# Fitting an antibody to an MBF1-like protein

An arginine near the start of the target lies on a helix among glutamates and leucines, offering both a charged tip for hydrogen bonds and a long stem for packing. The target is a bacterial MBF1-like protein, a putative transcription factor, and the binder is an antibody Fv. All structures and effects described here come from a structural model and are plausible but untested predictions.

Target sequence: MTYLGRRIRELREAKGFLLRQVAAYIEADTALVSKLERGERKAQKNQLKKIAAFLEVDEKELELLWLADKIIDDIDQEPQGLNALNFVQGELAK

Starting antibody: VH: EVQLVESGGGLVQPGGSLRLSCAASGFTVSDFSMHWVRQAPGKGLEWVGALWKRGNTRYNSNLKSRFTISRDTSKNTVYLQMNSLRAEDTAVYYCARVSTRYSSFTLDYWGQGTLVTVSS VL: DIQMTQSPSSLSASVGDRVTITCRASESIIFYVSWYQQKPGKAPKLLIYNAYNLQSGVPSRFSGSGSGTDFTLTISSLQPEDFATYYCKQNYWVPLTFGQGTKVEIK

Predicted starting complex, target first:
Amino acid sequence: MTYLGRRIRELREAKGFLLRQVAAYIEADTALVSKLERGERKAQKNQLKKIAAFLEVDEKELELLWLADKIIDDIDQEPQGLNALNFVQGELAK
Amino acid sequence: EVQLVESGGGLVQPGGSLRLSCAASGFTVSDFSMHWVRQAPGKGLEWVGALWKRGNTRYNSNLKSRFTISRDTSKNTVYLQMNSLRAEDTAVYYCARVSTRYSSFTLDYWGQGTLVTVSS
Amino acid sequence: DIQMTQSPSSLSASVGDRVTITCRASESIIFYVSWYQQKPGKAPKLLIYNAYNLQSGVPSRFSGSGSGTDFTLTISSLQPEDFATYYCKQNYWVPLTFGQGTKVEIK
């Protein structure tokens, strides 16, 4: 389960949309959307724009979670992961 | 300038019905999700329900059989139809907007509210 | 439903004081919390969204923090116009739920 996939599902269900409605809007099959929601498929950045438009949310909300998932994948189970994040945060703040 | 003005509040007997209006200006109601939130006198805030941009609705589960949210885009107005009213429904009713520029479900602009009093 | 438990229910403070209000969610809401200010007879006003983002036009003395289940609103130096009731609200799932409120009064 990814943060992005979970949020997409939650927004869809909270607003009463069906998988097939999302799939039709983004021109994909329902299996793809289901896999995106379960975190079994990585979303492409282009898909985020279309999904956000359908779910009526700011693309930046989904992009934040999409980036967080990628960072977690890179540093999960790394002993230096939190130290690396702290270093990067300091560099980007300059 | 974004503005929301609620109207239609008043005194009603238990079991009665009332329709509240929320007139919007400075934006088109069908471009946003529109929400109702209520506040009983001296109490906190309670979400009543929402009308999503695409037309679907969701309600607080303890209210959904009695309350209905709708809109009239030609009048740029959202409505709250309240049926089978009880004393517990006495509150100020606010309409509020969610913009796509914030995270989902963030209520960025609120109306002034309209008071509904249900008394026997 | 996700319950939001806010504390304290009231506090008294002087102008210039640092004020801290906390909010706990009954389950993880990641960072999907907003904070509102309400003055008597007025509608709530959005202060903070996504736990830590300041709404346009809100003074920088307001800040938010937290993640998961525990969230905090801080007023770094209380001003006379800050005496109001403050609410947290989760933005994660319907039904949307508010904390019970924190009344900030002048000492």

Numbering runs sequentially along each chain, without an antibody numbering scheme. The arginine is target R7, and the site extends to target F17, F54 and E56 under the heavy chain. Each round mutates the parent, the best design so far, and mutations carry forward only when they improve on it.

## CDR-H2 and the light-chain aromatics

What does heavy-chain R54→Y/R101→K do? R54 lies against target F17 and F54, bonds to the latter's backbone and forms a salt bridge with target E56, while R101 only grazes target D58.

The variant is predicted to bind more weakly. The tyrosine keeps the aromatic packing but loses the polar bonds, a likely cause, since the lysine's contact is as faint as before.

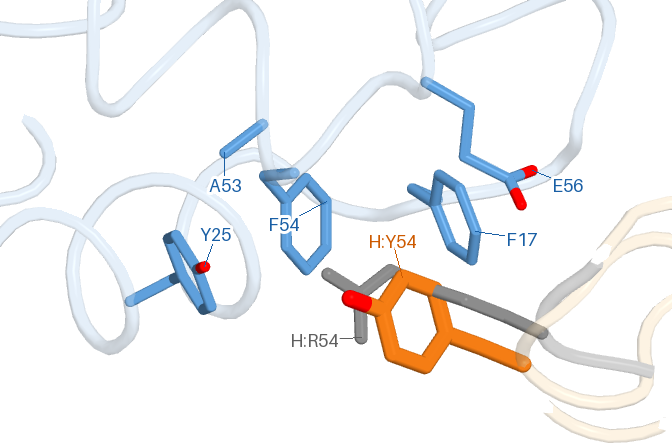
Heavy-chain R54→Y near target F17, F54 and E56, with the old side chain gray, the new one orange and target residues blue. These views use one predicted model apiece and draw its polar contacts as dashes; the text counts only contacts that most of the models share.

How does light-chain Y32→H/Y92→F fare? Y32 hydrogen-bonds to target R7 and E61, and Y92 to target R6, E10 and, through its backbone, R7.

It scores below the parent. The model cannot place this variant reliably, so contacts offer no explanation.

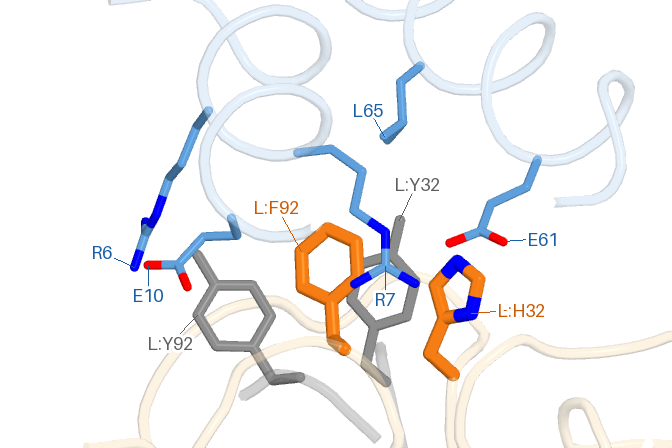
Light-chain Y32→H/Y92→F with target R6, R7, E10 and E61.

What about heavy-chain R54→H with light-chain Y32→S? The arginine pairs with target E56, and the tyrosine spans target R7 and E61.

The calculation disfavors the pair. Histidine keeps the packing and hydrogen-bonds to target E56, but without a salt bridge, and serine hardly reaches the tyrosine's partners. Either loss could outweigh the contacts gained elsewhere.

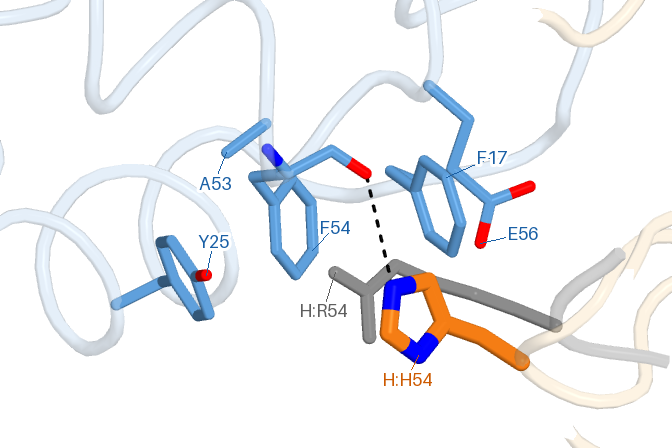
Heavy-chain R54→H beside target F17, F54 and E56.

What follows from heavy-chain K53→M with light-chain Y92→I/W93→R? K53 contacts target E56, Y92 bonds to target R6, R7 and E10, and W93 covers target E10, E13 and A14.

This design is predicted to bind more tightly and becomes the parent. Methionine rests on target E56 and isoleucine on target E10, and the light-chain S28 backbone gains a bond to target R6. Yet several hydrogen bonds vanish and the new arginine approaches the like-charged target R6, so the contacts do not readily explain the gain.

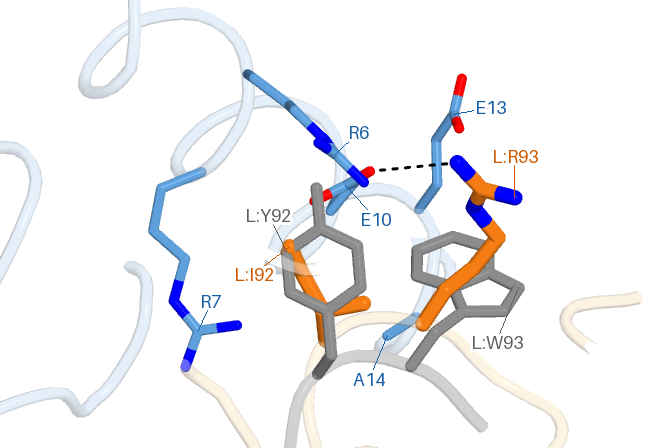
Light-chain Y92→I/W93→R along target R6, R7, E10, E13 and A14.

## CDR-H3 and the surrounding loops

What happens with heavy-chain F105→Q and light-chain E27→D/I30→W? F105 sits on target L11 and A14, E27 brushes target R6, and I30 lies against target Y3 and R6.

Predicted binding is much weaker. Tryptophan adds contacts with target R7 and L65, but glutamine leaves the nonpolar patch, aspartate finds no lasting partner, and light-chain backbone bonds to both target arginines disappear. Lost hydrophobic packing and crowding by tryptophan may both contribute.

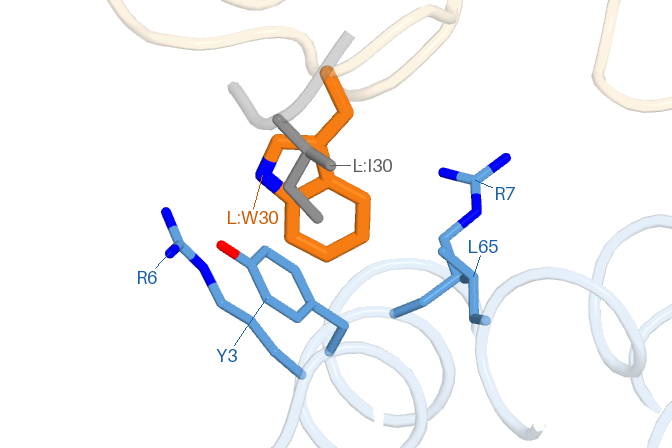
Light-chain I30→W among target Y3, R6, R7 and L65.

Where does heavy-chain R58→L/Y102→I lead? R58 hydrogen-bonds to the target backbone at E13 and A14. Y102 touches target V57 and D58, sharing a backbone bond with the latter.

The variant scores far below the parent. Leucine still touches target A14 and K15, but its side chain cannot donate hydrogen bonds, and isoleucine makes no steady contact. Two anchors probably loosen at once.

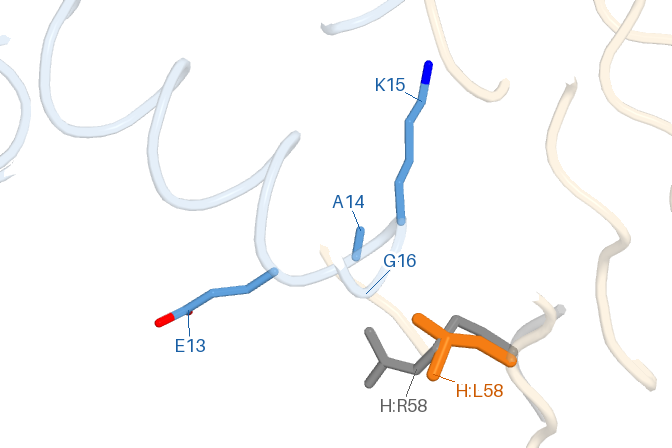
Heavy-chain R58→L near target E13, A14, K15 and G16.

What is the effect of heavy-chain S104→P with light-chain S28→T? S104 hydrogen-bonds to target K15, and the S28 backbone to target R6.

The pair is predicted to weaken binding. Threonine preserves the backbone bond, whereas proline merely leans on target K15, which suggests a cost from the missing hydroxyl or a stiffer loop.

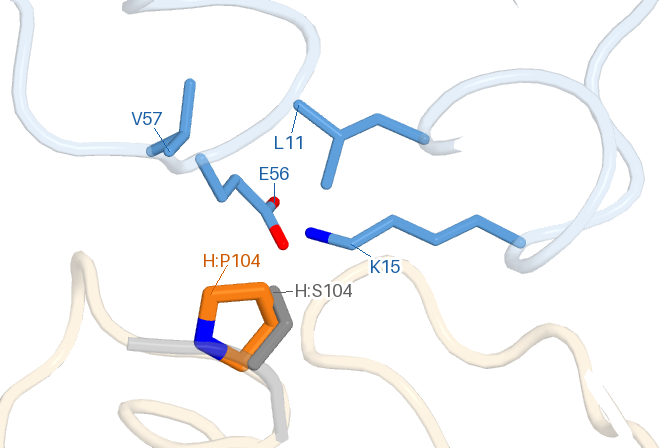
Heavy-chain S104→P with target L11, K15, E56 and V57.

## CDR-H2 and the contacts along the target's first helix

How does the model treat heavy-chain R54→K/N56→M? R54 contacts target F17 and F54 and pairs with target E56. N56 touches target F17 and bonds to the backbone of target K15.

The calculation favors this variant, and both mutations carry forward. Lysine retains the salt bridge and the packing on target F17, while methionine settles on target G16. Unlike the earlier tyrosine and histidine, lysine is reliably positive, which probably suits this spot, though either mutation could supply the gain.

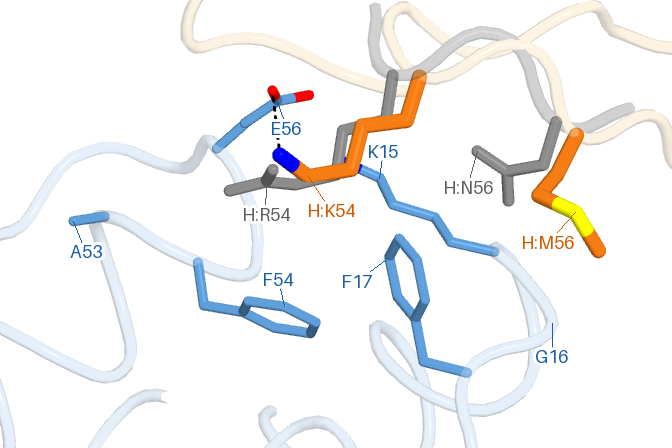
Heavy-chain R54→K/N56→M near target K15, G16, F17 and E56.

What comes of light-chain I30→L/R93→N? In this parent, I30 touches target Y3, and R93 forms a salt bridge with target E10 while remaining close to target R6.

It scores about level with the parent and is not kept. Leucine meets target Y3 as before, and asparagine only skims target E10 and A14. Removing an attraction and a repulsion together may roughly cancel.

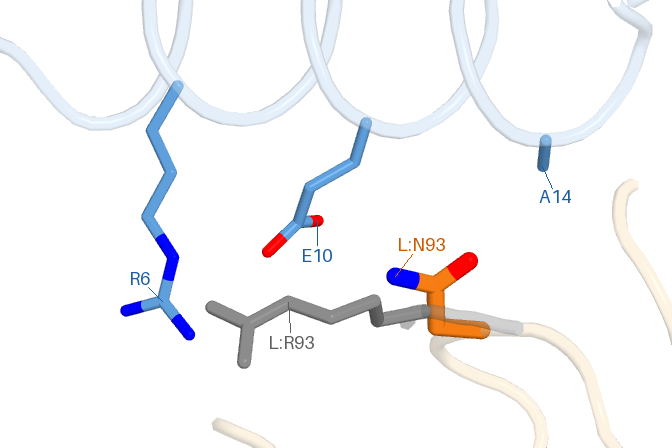
Light-chain R93→N beside target R6, E10 and A14.

And heavy-chain S104→D with light-chain I92→Y/R93→T? S104 bonds to target K15, I92 now rests on target R6, and R93 pairs with target E10.

The combination is predicted to bind more weakly. Tyrosine lies against target R7 and E10, and threonine replaces the salt bridge with a hydrogen bond. Aspartate lands near target E61, where repulsion between the acids may be costly.

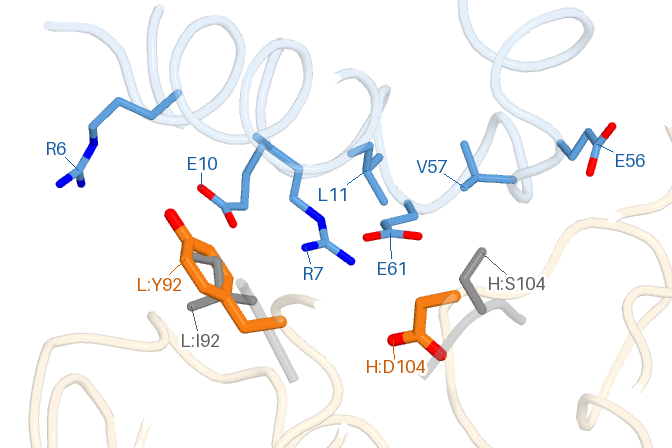
Light-chain I92→Y and heavy-chain S104→D with target R6, R7, E10 and E61.

What does heavy-chain W52→F do alongside light-chain I30→Y? W52 covers target A14 and K15 and bonds to the alanine's backbone, while I30 meets target Y3.

The calculation strongly disfavors them. Tyrosine adds a hydrogen bond to target R6, but phenylalanine, which lacks the indole NH, scarcely reaches target A14. Heavy-chain R58 also loses its bond there, so a looser hold on this backbone is a plausible cause.

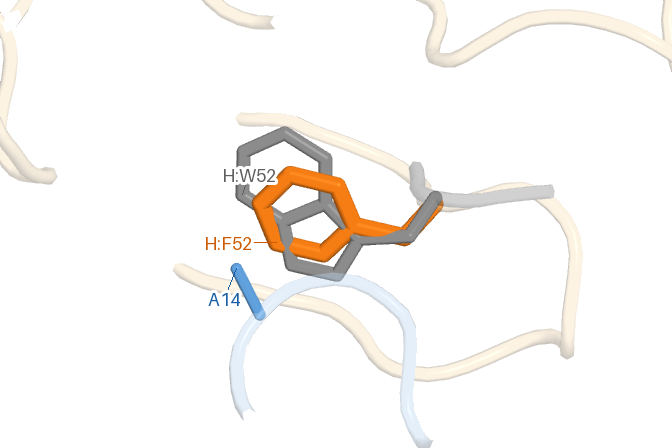
Heavy-chain W52→F at target A14, with the old binder laid onto the new pose.

How about heavy-chain R58→N with light-chain S28→Y/I29→D? R58 bonds to the backbone of target E13 and A14. The S28 backbone bonds to target R6, which I29 only grazes.

The design is predicted to bind far more weakly. All those bonds disappear, and none of the new residues makes a firm contact. Asparagine seems too short to replace arginine, though the light-chain mutations may also distort their loop.

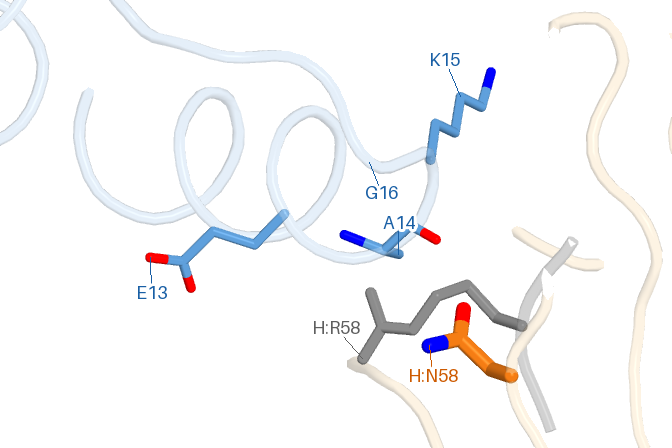
Heavy-chain R58→N near target E13, A14, K15 and G16.

## CDR-L1, CDR-L3 and their heavy-chain neighbors

What results from heavy-chain S33→A with light-chain I30→Y? S33 has no lasting target contact, and I30 rests on target Y3.

This variant scores far below the parent. Tyrosine again bonds to target R6, while heavy-chain W52, Y102 and S104 lose contacts. Every variant with an aromatic at light-chain position 30 fares badly, hinting that bulk there shifts the binder, although none tests it alone.

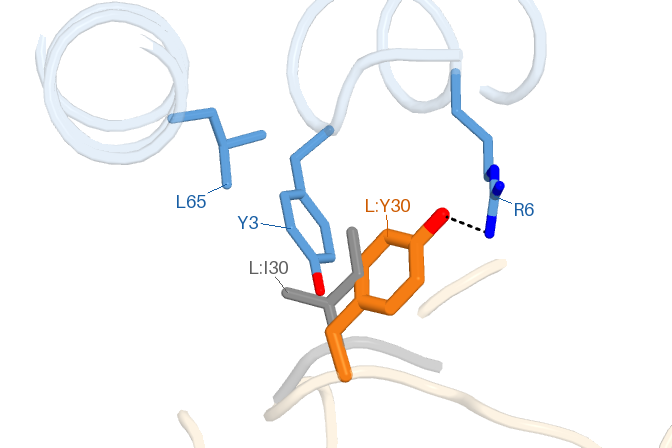
Light-chain I30→Y among target Y3, R6 and L65.

What if heavy-chain F105→W joins light-chain S28→D? F105 covers target L11 and A14, and the S28 backbone bonds to target R6.

Together they are predicted to weaken binding. Both new residues keep those contacts, but heavy-chain S104 loses its bond to target K15, and light-chain E27 its salt bridge with target R6. The cost may lie in disturbing these neighbors.

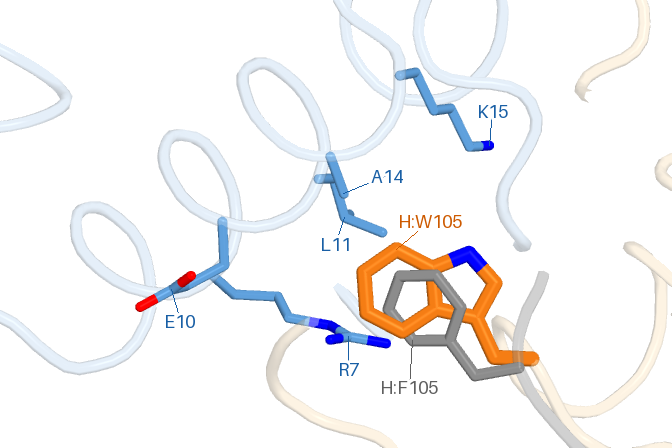
Heavy-chain F105→W beside target L11, A14 and K15.

How does light-chain Y32→H/I92→H compare? Y32 bonds to target R7 and E61 and packs against both and target L65, while I92 touches target R6.

It is strongly disfavored by the calculation. H32 keeps the bond to target E61 but loses the one to R7 and much of the packing. H92 gains a backbone bond to target R7, and light-chain R93 loses its salt bridge. As with the earlier replacements of Y32, a shorter side chain probably cannot do all that tyrosine does.

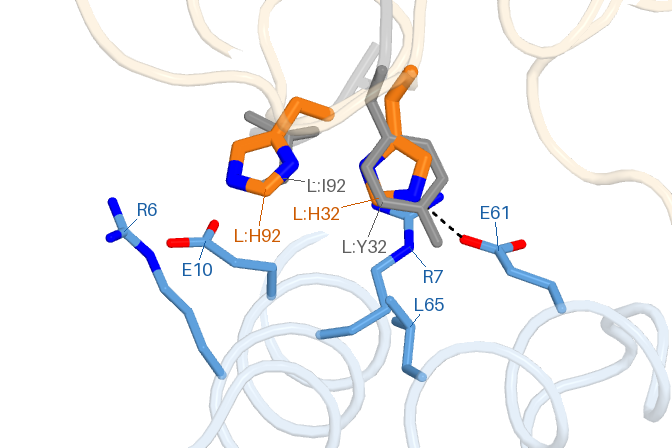
Light-chain Y32→H/I92→H with target R6, R7, E61 and L65.

What do heavy-chain Y102→K and light-chain R93→W bring? Y102 lies on target V57 and D58, and R93 pairs with target E10.

Binding is predicted to weaken sharply. Tryptophan regains its starting contacts with target E10, E13 and A14, but lysine finds no steady partner and heavy-chain W52 lets go of target A14. The lost heavy-chain packing and the missing salt bridge may both matter.

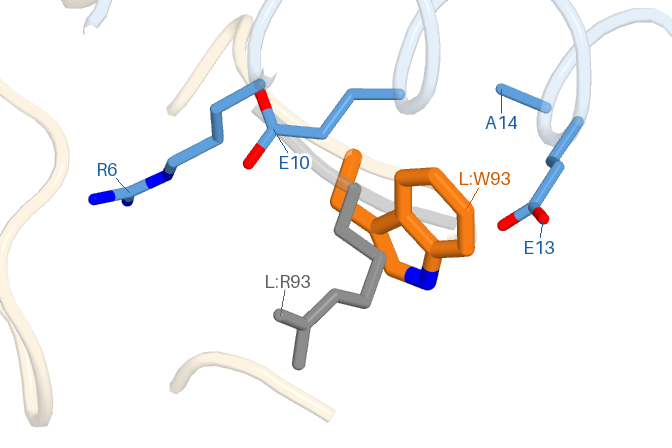
Light-chain R93→W along target R6, E10, E13 and A14.

What does light-chain N91→D/I92→Y do? The N91 backbone bonds to target R7, and I92 rests on target R6.

The variant is predicted to bind more tightly and is kept. Aspartate preserves the backbone bond, while the restored tyrosine hydrogen-bonds to target R6, lies against target E10 and bonds through its backbone to target R7. Light-chain R93 no longer crowds target R6, though light-chain E27 loses its salt bridge and heavy-chain M56 its packing. Negative charge near the target arginines may complement the tyrosine, but neither mutation is isolated.

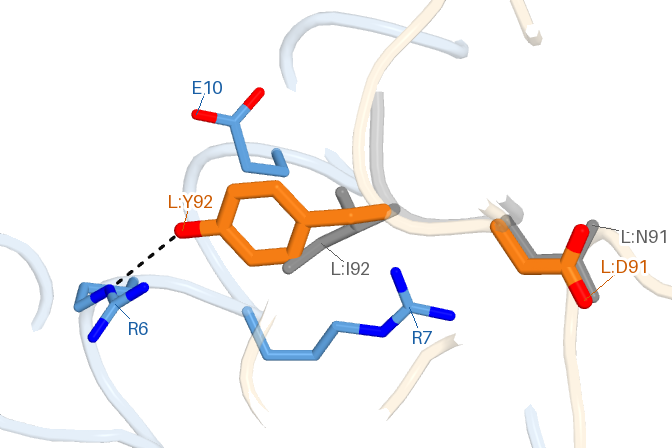
Light-chain N91→D/I92→Y with target R6, R7 and E10.

## The whole interface

The best design carries heavy-chain K53→M/R54→K/N56→M and light-chain N91→D/W93→R. It scores far above the starting antibody, and its interface is modelled with confidence.

Final antibody: VH: EVQLVESGGGLVQPGGSLRLSCAASGFTVSDFSMHWVRQAPGKGLEWVGALWMKGMTRYNSNLKSRFTISRDTSKNTVYLQMNSLRAEDTAVYYCARVSTRYSSFTLDYWGQGTLVTVSS VL: DIQMTQSPSSLSASVGDRVTITCRASESIIFYVSWYQQKPGKAPKLLIYNAYNLQSGVPSRFSGSGSGTDFTLTISSLQPEDFATYYCKQDYRVPLTFGQGTKVEIK

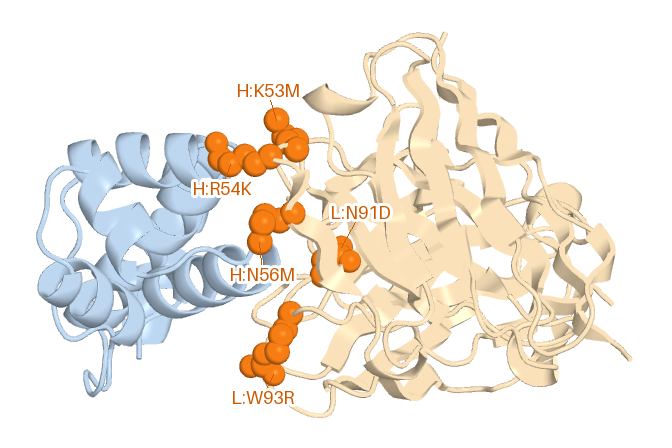
The final complex, with the target pale blue, the binder pale orange and side chains that differ from the start as orange spheres.

What does this target want from a binder? Because mutations always come in groups here, preferences at single positions are inferences. On the light chain, the predictions favor Y32 spanning target R7 and E61, and D91 with Y92 facing target R6, R7 and E10. Light-chain R93 pairs with target E10, though asparagine appears tolerable there. Light-chain position 30 suits isoleucine or leucine against target Y3. Light-chain F31 and V94, never varied, supply nonpolar contacts with target L64 and L65 and with target A14, respectively.

On the heavy chain, the predictions favor a positive charge at position 54 for target E56, and the large hydrogen-bond donors W52 and R58 for the target backbone around A14. They also favor keeping heavy-chain F105 on target L11 and A14, with Y102 and the small, polar S104 in the same loop.

The disfavored designs suggest avoiding shorter replacements for heavy-chain W52 and R58 or light-chain Y32, aromatic bulk at light-chain position 30, and an acid beside target E61. Extra contacts at one residue are a poor guide when established contacts elsewhere give way.